Student: The target is a DUF3240 domain-containing protein from a Gammaproteobacteria bacterium, possibly just one domain of it.

Its sequence is: MNDTEALVTLNVPPDLEEQIVDWLLAREDGTGFTSFPVYGHSTSHAGLSPTEQVTGRQRRQQFQIQIRADNVNAFIDNVRQSFGAAGIHYWVLPLTLGGHLAAPT

The starting binder is a nanobody, numbered sequentially along its chain: QVQLQESGGGLVQAGGSLRLSCAASGTIEKILNEGWYRQAPGKEREFVATIFSSGVTHYADSVKGRFTISRDNAKNTVYLQMNSLKPEDTAVYYCAVTELSKNNPIYWGQGTQVTVSS

Predicted structure:
């Protein structure tokens, strides 16, 4: 039984999507990730476009990054230092199991 | 090796303005962003402003509308124009550059003191 990995989710402003991708790829540590667009819902109008103020939702980009659990704090610190407080929200889920499927031997 | 040198700090009265400069020497092949952070005595270093290589800018809420970050590529220099300064802006201001490379290293300047008197 191995629970040494975690799924880090970054929820970012869409204008930073390319910068996050470049930053993740430059790490060169084999870190896999996926991303997809989402809508964020907020009671605050700070930083909302006129359209977002009418709809009450923000377009966001969400990234999911699988890393070792003991690297999570360092990873989050690196994100904070590199991107500042640029409106990035995060949360972390432990992974029970993960892997790449291979053909049966 | 990259070296960052801040300048433009000093003593200013509340409501005044200062422009900080950060000159980089050495070569960084790929830059994610260049930014400004500040640290007041007894507090943690906090984000102030950043400009990404794409030109996108982000500001801390506490400085939005008062501070403007800009870059002069010919001089390899980043500026922070600080207007309508308040006593709570008093801090050591640091510039920082994030390189897009293995482990995405961050290079820090030595800091410049900004003091805003009431």
């Amino acid at each position: 039984m191995n629970d040494t990995e975690a799924l880090v989710t970054l929820n970012v402003p869409p204008d930073l999507e390319e910068q996050i991708v470049d930053w993740l790829l430059a790490r060169e540590d084999g870190t896999g990730f996926t991303s997809f667009p989402v809508y964020g819902h907020s009671t605050s109008h700070a930083g909302l476009s006129p359209t977002e103020q009418v709809t009450g939702r923000q377009r966001r980009q969400q990234f999911q990054i699988q890393i070792r659990a003991d690297n999570v704090n360092a990873f989050i610190d690196n994100v904070r230092q590199s991107f500042g407080a640029a409106g990035i929200h995060y949360w972390v889920l432990p992974l029970t199991l993960g892997g790449h499927l291979a053909a049966p031997t | 090796q990259v070296q960052l040198q801040e300048s433009g700090g000093g003593l200013v009265q509340a409501g005044g303005s200062l422009r900080l400069s950060c000159a980089a020497s050495g070569t960084i092949e790929k830059i994610l962003n260049e930014g400004w952070y500040r640290q007041a005595p007894g507090k943690e270093r906090e984000f102030v402003a950043t400009i990404f290589s794409s030109g996108v800018t982000h500001y801390a809420d506490s400085v939005k509308g008062r501070f403007t970050i800009s870059r002069d590529n010919a001089k390899n220099t980043v500026y922070l124009q600080m207007n309508s300064l308040k006593p709570e802006d008093t801090a050591v201001y640091y510039c920082a550059v994030t390189e897009l490379s293995k482990n995405n290293p961050i290079y820090w300047g030595q800091g410049t003191q900004v003091t805003v008197s009431s």

Where does it sit?

Tutor: Against two helical stretches of the target, around Leu16 to Ala26 and Gln81 to Phe83, and the loop holding Ala85 and Ala86. Every structure and outcome here comes from computation, not measurement.

Student: Round one changes binder Lys30 to Arg in CDR1 and Asn104 to Trp in CDR3. Lys30 has no steady contact, while Asn104 packs against target Trp23 and hydrogen-bonds to its backbone. What happens to predicted binding?

Tutor: It gets much weaker. No reliable pose emerges, so contacts can't explain why, and neither substitution can be singled out.

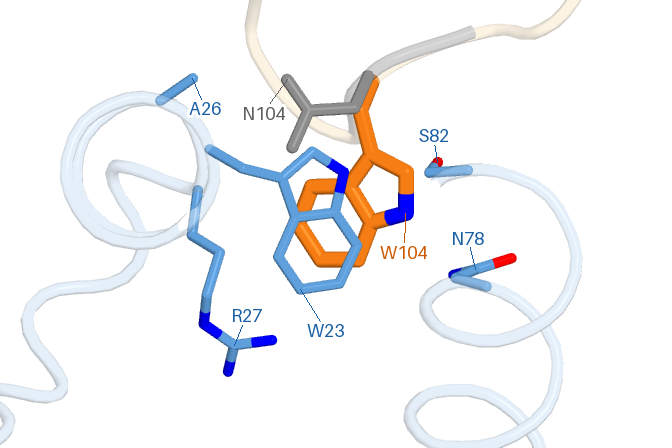
Asn104 to Trp near target Trp23, Arg27 and Asn78, with the old side chain gray, the new one orange and target residues blue. These views use one predicted model apiece and draw its polar contacts as dashes; the discussion ignores those that don't recur across predictions.

Student: Is the variant with Leu100 to Gln and Asn104 to Leu predicted to bind more strongly than the running best? In CDR3, Leu100 rests on target Asp22, Trp23 and Ala26, and Asn104 on Trp23.

Tutor: No, far more weakly, with no trustworthy placement. Losing a nonpolar contact, a hydrogen bond or both could be responsible.

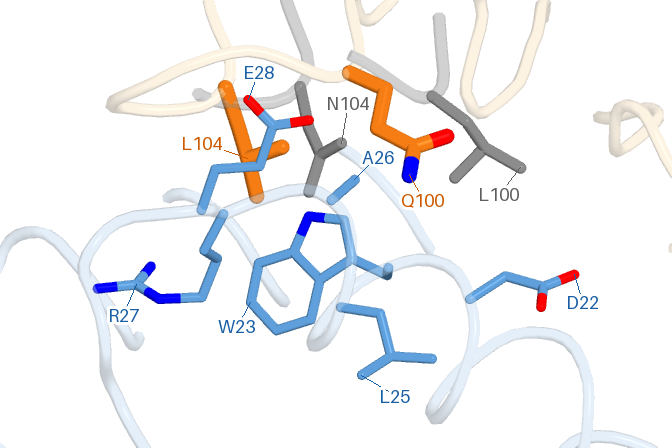
Leu100 to Gln and Asn104 to Leu beside target Asp22, Trp23 and Ala26.

Student: Binder Ser53, in CDR2, has no lasting contact. Where does Ser53 to Thr land relative to the running best?

Tutor: On par in the predictions. Threonine doesn't engage the target either, so we keep the starting design.

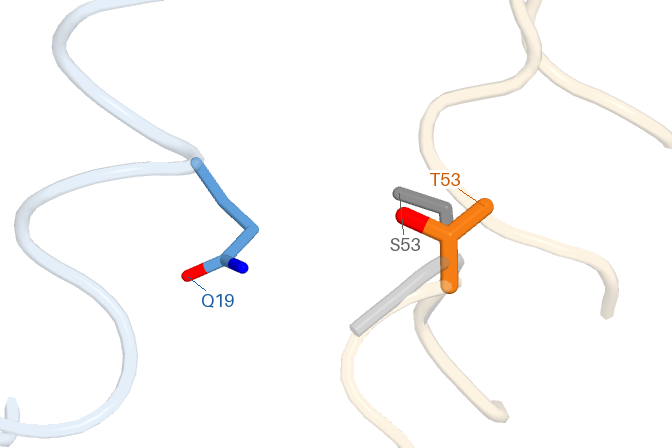
Ser53 to Thr near target Gln19.

Student: What happens to modelled binding with Lys30 to Arg and His58 to Tyr? Lys30 is unengaged, and His58, in CDR2, touches target Leu16 and Ala86.

Tutor: It improves, and both are carried forward. Arg30 forms a salt bridge with target Asp22, and Tyr58 covers Leu16, Ala85 and Ala86. Binder Asn104 now hydrogen-bonds to target Trp23 itself, giving up its backbone bond and packing. Charge pairing and broader nonpolar cover may both help.

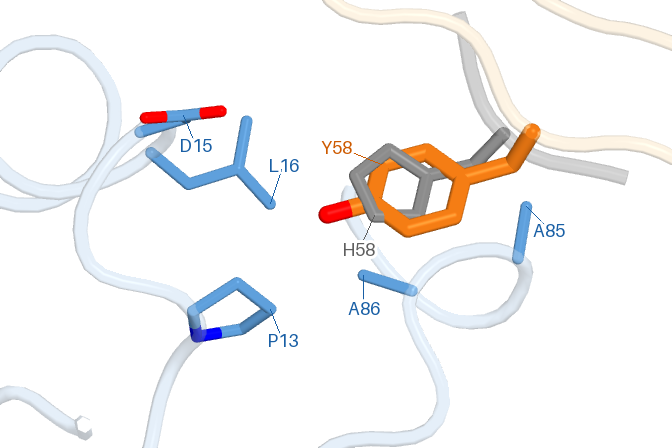
His58 to Tyr among target Leu16, Ala85 and Ala86.

Student: Next come Phe52 to Tyr and Asn104 to Trp. Phe52, in CDR2, lies against target Leu16 and Phe83, and Asn104 has that bond to Trp23. Is this a stronger predicted binder?

Tutor: Yes, and it becomes the running best. Tyr52 keeps the packing and adds a hydrogen bond to the backbone of target Ser82. Trp104 bonds to the backbone of target Trp23 and spreads over Trp23, Arg27 and Asn78, while binder Asn103 gains bonds to target Ala26 and Glu28. The credit can't be divided. Arg30 and Trp104 fared badly together in round one, so their effect seems to depend on positions 52 and 58.

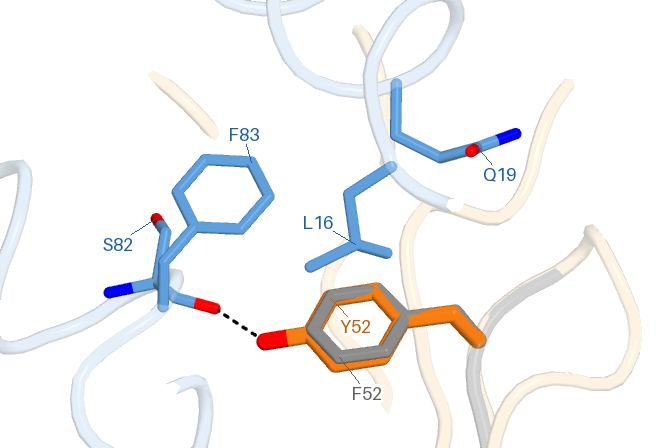
Phe52 to Tyr beside target Leu16, Ser82 and Phe83.

Student: Where does the model place Tyr58 to Ser with Ile106 to Arg? Tyr58 covers target Leu16, Ala85 and Ala86, and Ile106, in CDR3, leans on Gln81.

Tutor: Far below the running best. Ser58 and Arg106 bond to the target backbone at Ala85 and Gln81 respectively, but Ser58 leaves Leu16 and Ala86, and binder Tyr52 loses its bond to target Ser82. The new bonds probably can't replace the lost packing.

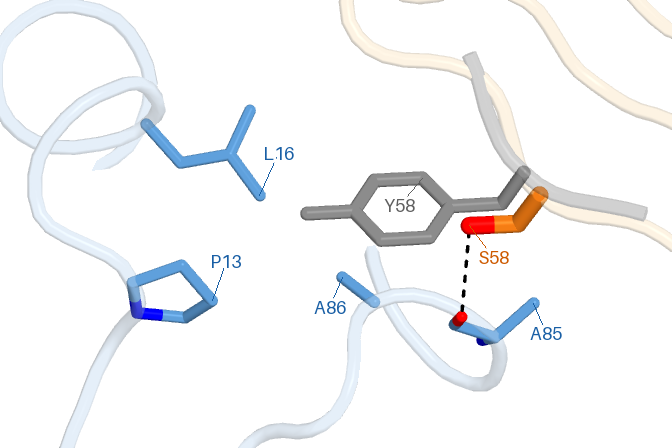
Tyr58 to Ser near target Leu16, Ala85 and Ala86.

Student: What is expected if we go with Ser53 to Thr and Ile106 to Pro? Ser53 now hydrogen-bonds to target Gln19, and Ile106 touches Gln81.

Tutor: Predicted binding gets weaker. Thr53 keeps the bond, but Pro106 loses contact, and binder Asn103 lets go of the target backbone at Ala26 and Glu28. Since Thr53 was neutral earlier, proline reshaping CDR3 is the likelier cause.

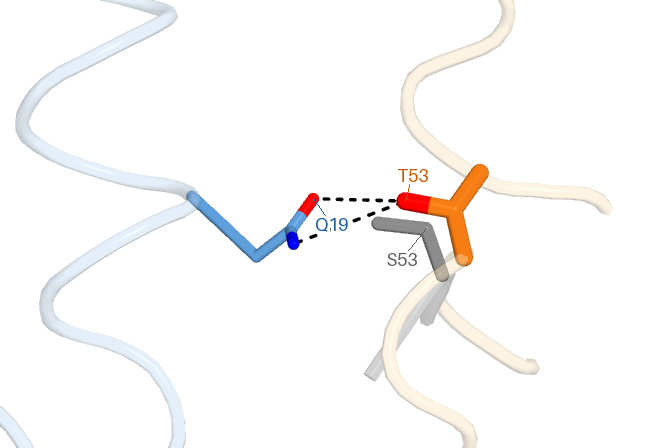
Ser53 to Thr alongside target Gln19.

Student: Leu100 sits on target Asp22 and Trp23. Does Leu100 to Tyr give a stronger predicted binder?

Tutor: No, a much weaker one, without a dependable pose. Perhaps this spot suits leucine's shape and can't take a large ring.

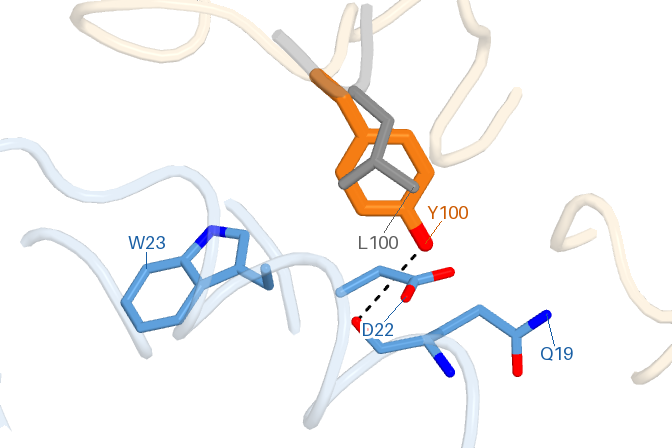
Leu100 to Tyr near target Gln19, Asp22 and Trp23.

Student: Where does Trp104 to Gln with Ile106 to Ser land? Trp104 engages target Trp23, Arg27 and Asn78, and Ile106 meets Gln81.

Tutor: Far below the running best in the predictions. Gln104 only grazes target Gln81, Ser106 holds nothing steadily, and binder Arg30 loses its salt bridge. Two smaller, polar side chains seem to leave CDR3 poorly anchored.

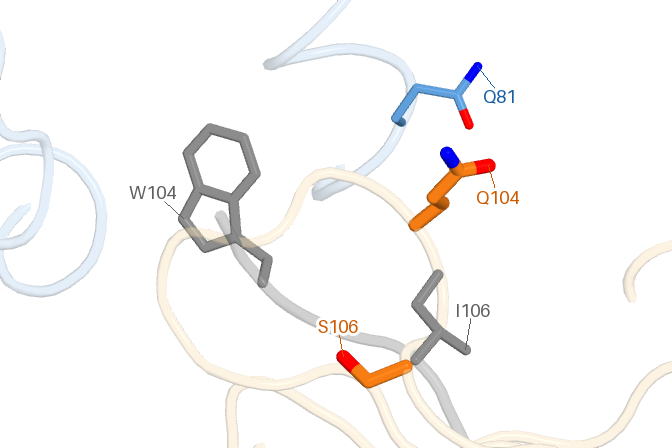
Trp104 to Gln and Ile106 to Ser near target Gln81, with the old binder laid onto the new pose.

Student: What happens to computed binding with Tyr58 to Lys alone, given the ring's contacts with target Leu16, Ala85 and Ala86?

Tutor: It weakens. Lys58 reaches both alanines but misses Leu16, and binder Ser53 loses its bond to target Gln19. A flexible, charged chain probably covers this nonpolar patch less well.

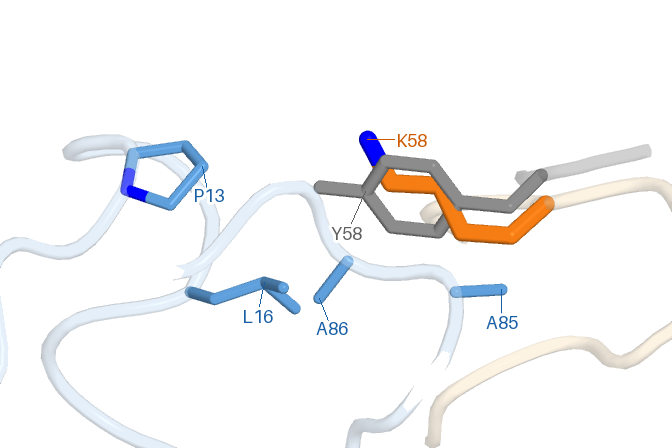
Tyr58 to Lys beside target Leu16, Ala85 and Ala86.

Student: Ser53 has just its bond to target Gln19. Is the Ser53 to Tyr variant expected to bind more strongly?

Tutor: Yes, and we carry it forward. Tyr53 packs against target Glu18 and Gln19 and hydrogen-bonds to Asp22 and the Glu18 backbone. Binder Ser54 picks up the Gln19 bond, though Leu100 slips off target Trp23. A long ring with a polar tip seems to suit this polar helix face.

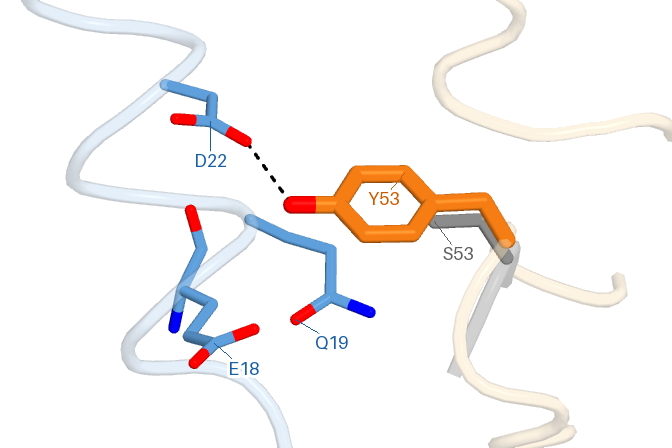
Ser53 to Tyr against target Glu18, Gln19 and Asp22.

Student: Where do the predictions put Arg30 to Lys with Tyr53 to Ala? Both old residues bond to target Asp22, and Tyr53 also lies on Glu18 and Gln19.

Tutor: Below the running best. Lys30 hardly reaches Asp22, and Ala53 makes no steady contact. Keeping the positive charge doesn't preserve the salt bridge, though either substitution could explain the drop.

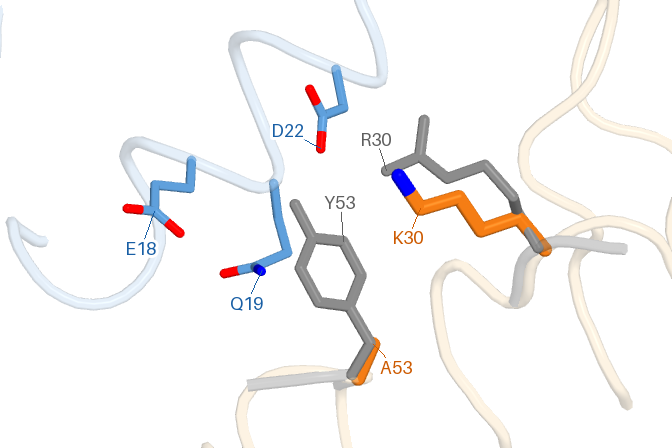
Arg30 to Lys and Tyr53 to Ala near target Glu18, Gln19 and Asp22.

Student: What happens to predicted binding with Tyr58 to Phe, at the patch of target Leu16, Ala85 and Ala86?

Tutor: It's roughly unchanged, so Tyr58 stays. Phenylalanine covers the same residues, suggesting that the ring matters and the hydroxyl adds little.

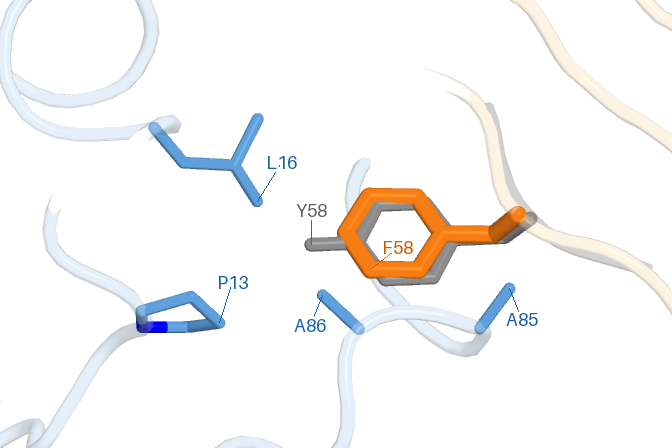
Tyr58 to Phe over target Leu16, Ala85 and Ala86.

Student: Are Tyr53 to Ser and Trp104 to Asn together predicted to beat the running best? Tyr53 spans target Glu18, Gln19 and Asp22, while Trp104 touches Trp23, Ala26, Arg27 and Asn78.

Tutor: No, that variant is weaker. Ser53 bonds only to target Gln19 and Asn104 only to Trp23, and binder Asn103 loses its bonds to target Ala26 and Glu28. Undoing round eleven could suffice, so the tryptophan's share is unclear.

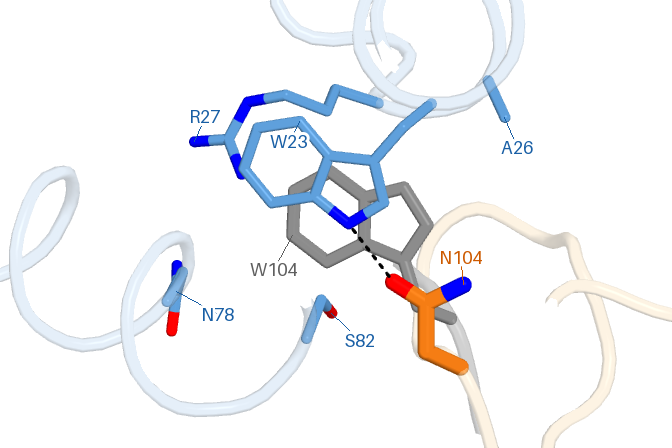
Trp104 to Asn near target Trp23, Ala26, Arg27 and Asn78.

Student: Where does Tyr52 to Leu with Asn103 to Phe land? Tyr52 contacts target Leu16, Gln19, Ser82 and Phe83, and Asn103, in CDR3, bonds to Ala26 and Glu28.

Tutor: Far lower in the predictions, with no convincing pose. Both substitutions remove side chains that can hydrogen-bond, but we can't tell which matters more.

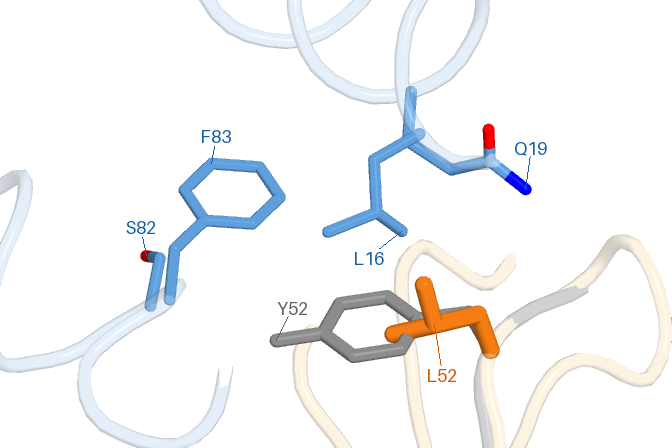
Tyr52 to Leu near target Leu16, Ser82 and Phe83, with the variant laid onto the earlier design's pose.

Student: What does Tyr53 to Leu do to modelled binding, where the tyrosine holds target Glu18, Gln19 and Asp22?

Tutor: It gets weaker. Leu53 finds no stable partner, although binder Leu100 regains target Trp23. Nonpolar bulk alone apparently can't match tyrosine's reach and hydrogen bonding.

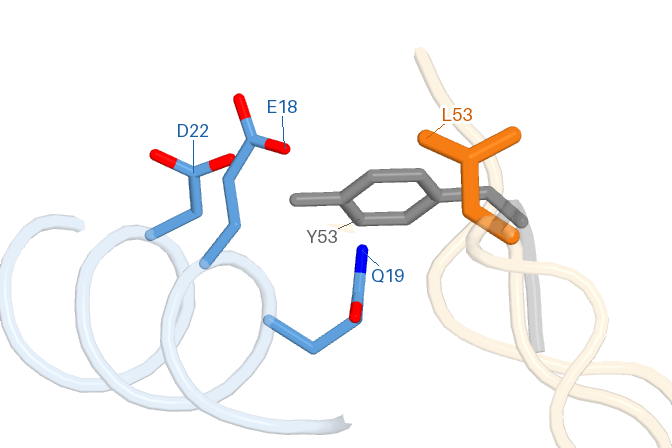
Tyr53 to Leu beside target Glu18, Gln19 and Asp22.

Student: Leu100 now touches only target Asp22. Is the Leu100 to Lys variant a stronger predicted binder?

Tutor: No, far weaker, and its placement is uncertain despite the nearby negative charge. With the glutamine and tyrosine results, this suggests leucine's shape and nonpolar character matter more than its contacts reveal.

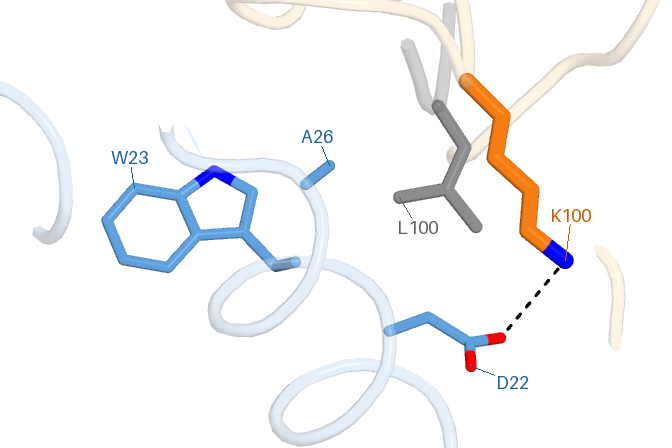
Leu100 to Lys near target Asp22, Trp23 and Ala26.

Student: Where is Tyr52 to Thr expected to land? Tyr52 packs against target Leu16, Gln19 and Phe83 and bonds to the Ser82 backbone.

Tutor: Far below the running best. Thr52 touches and bonds to Gln19 alone, and the nanobody shifts. Threonine is probably too short to bridge the two helices.

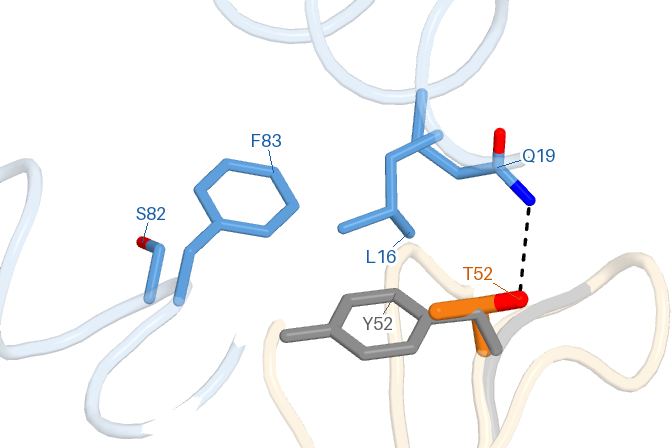
Tyr52 to Thr among target Leu16, Gln19, Ser82 and Phe83.

Student: Which design is best overall?

Tutor: The one from round eleven, carrying Lys30 to Arg, Phe52 to Tyr, Ser53 to Tyr, His58 to Tyr and Asn104 to Trp. Its predicted binding is far better than the start's, with moderate confidence in the interface.

Its sequence is: QVQLQESGGGLVQAGGSLRLSCAASGTIERILNEGWYRQAPGKEREFVATIYYSGVTYYADSVKGRFTISRDNAKNTVYLQMNSLKPEDTAVYYCAVTELSKNWPIYWGQGTQVTVSS

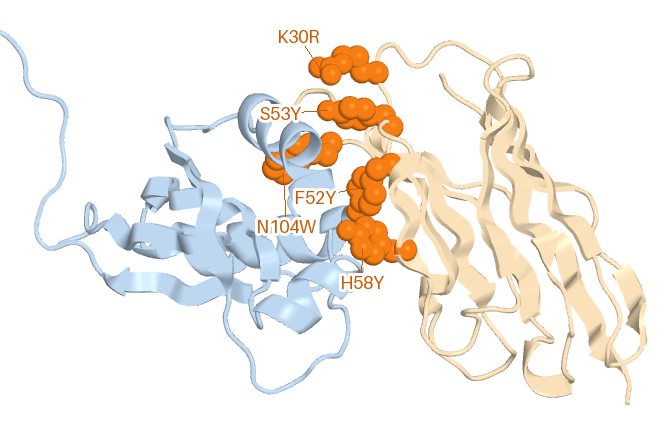
The final complex, with the target pale blue, the binder pale orange and side chains that differ from the start as orange spheres.

Student: What does this target want from a binder?

Tutor: The predictions favor aromatic rings in CDR2: Tyr52 between target Leu16 and Phe83, Tyr53 along Glu18, Gln19 and Asp22, and Tyr or Phe at binder position 58 over Leu16, Ala85 and Ala86. They favor keeping binder Leu100 beside target Asp22. With less certainty, because these changed only in pairs, they favor Arg30 pairing with target Asp22, Asn103 bonding to Ala26 and Glu28, Trp104 against Trp23, and Ile106 on Gln81. They disfavor trading the CDR2 rings for small or non-aromatic side chains, putting a charged or bulky residue at position 100, and assuming that a substitution behaves alike in every background.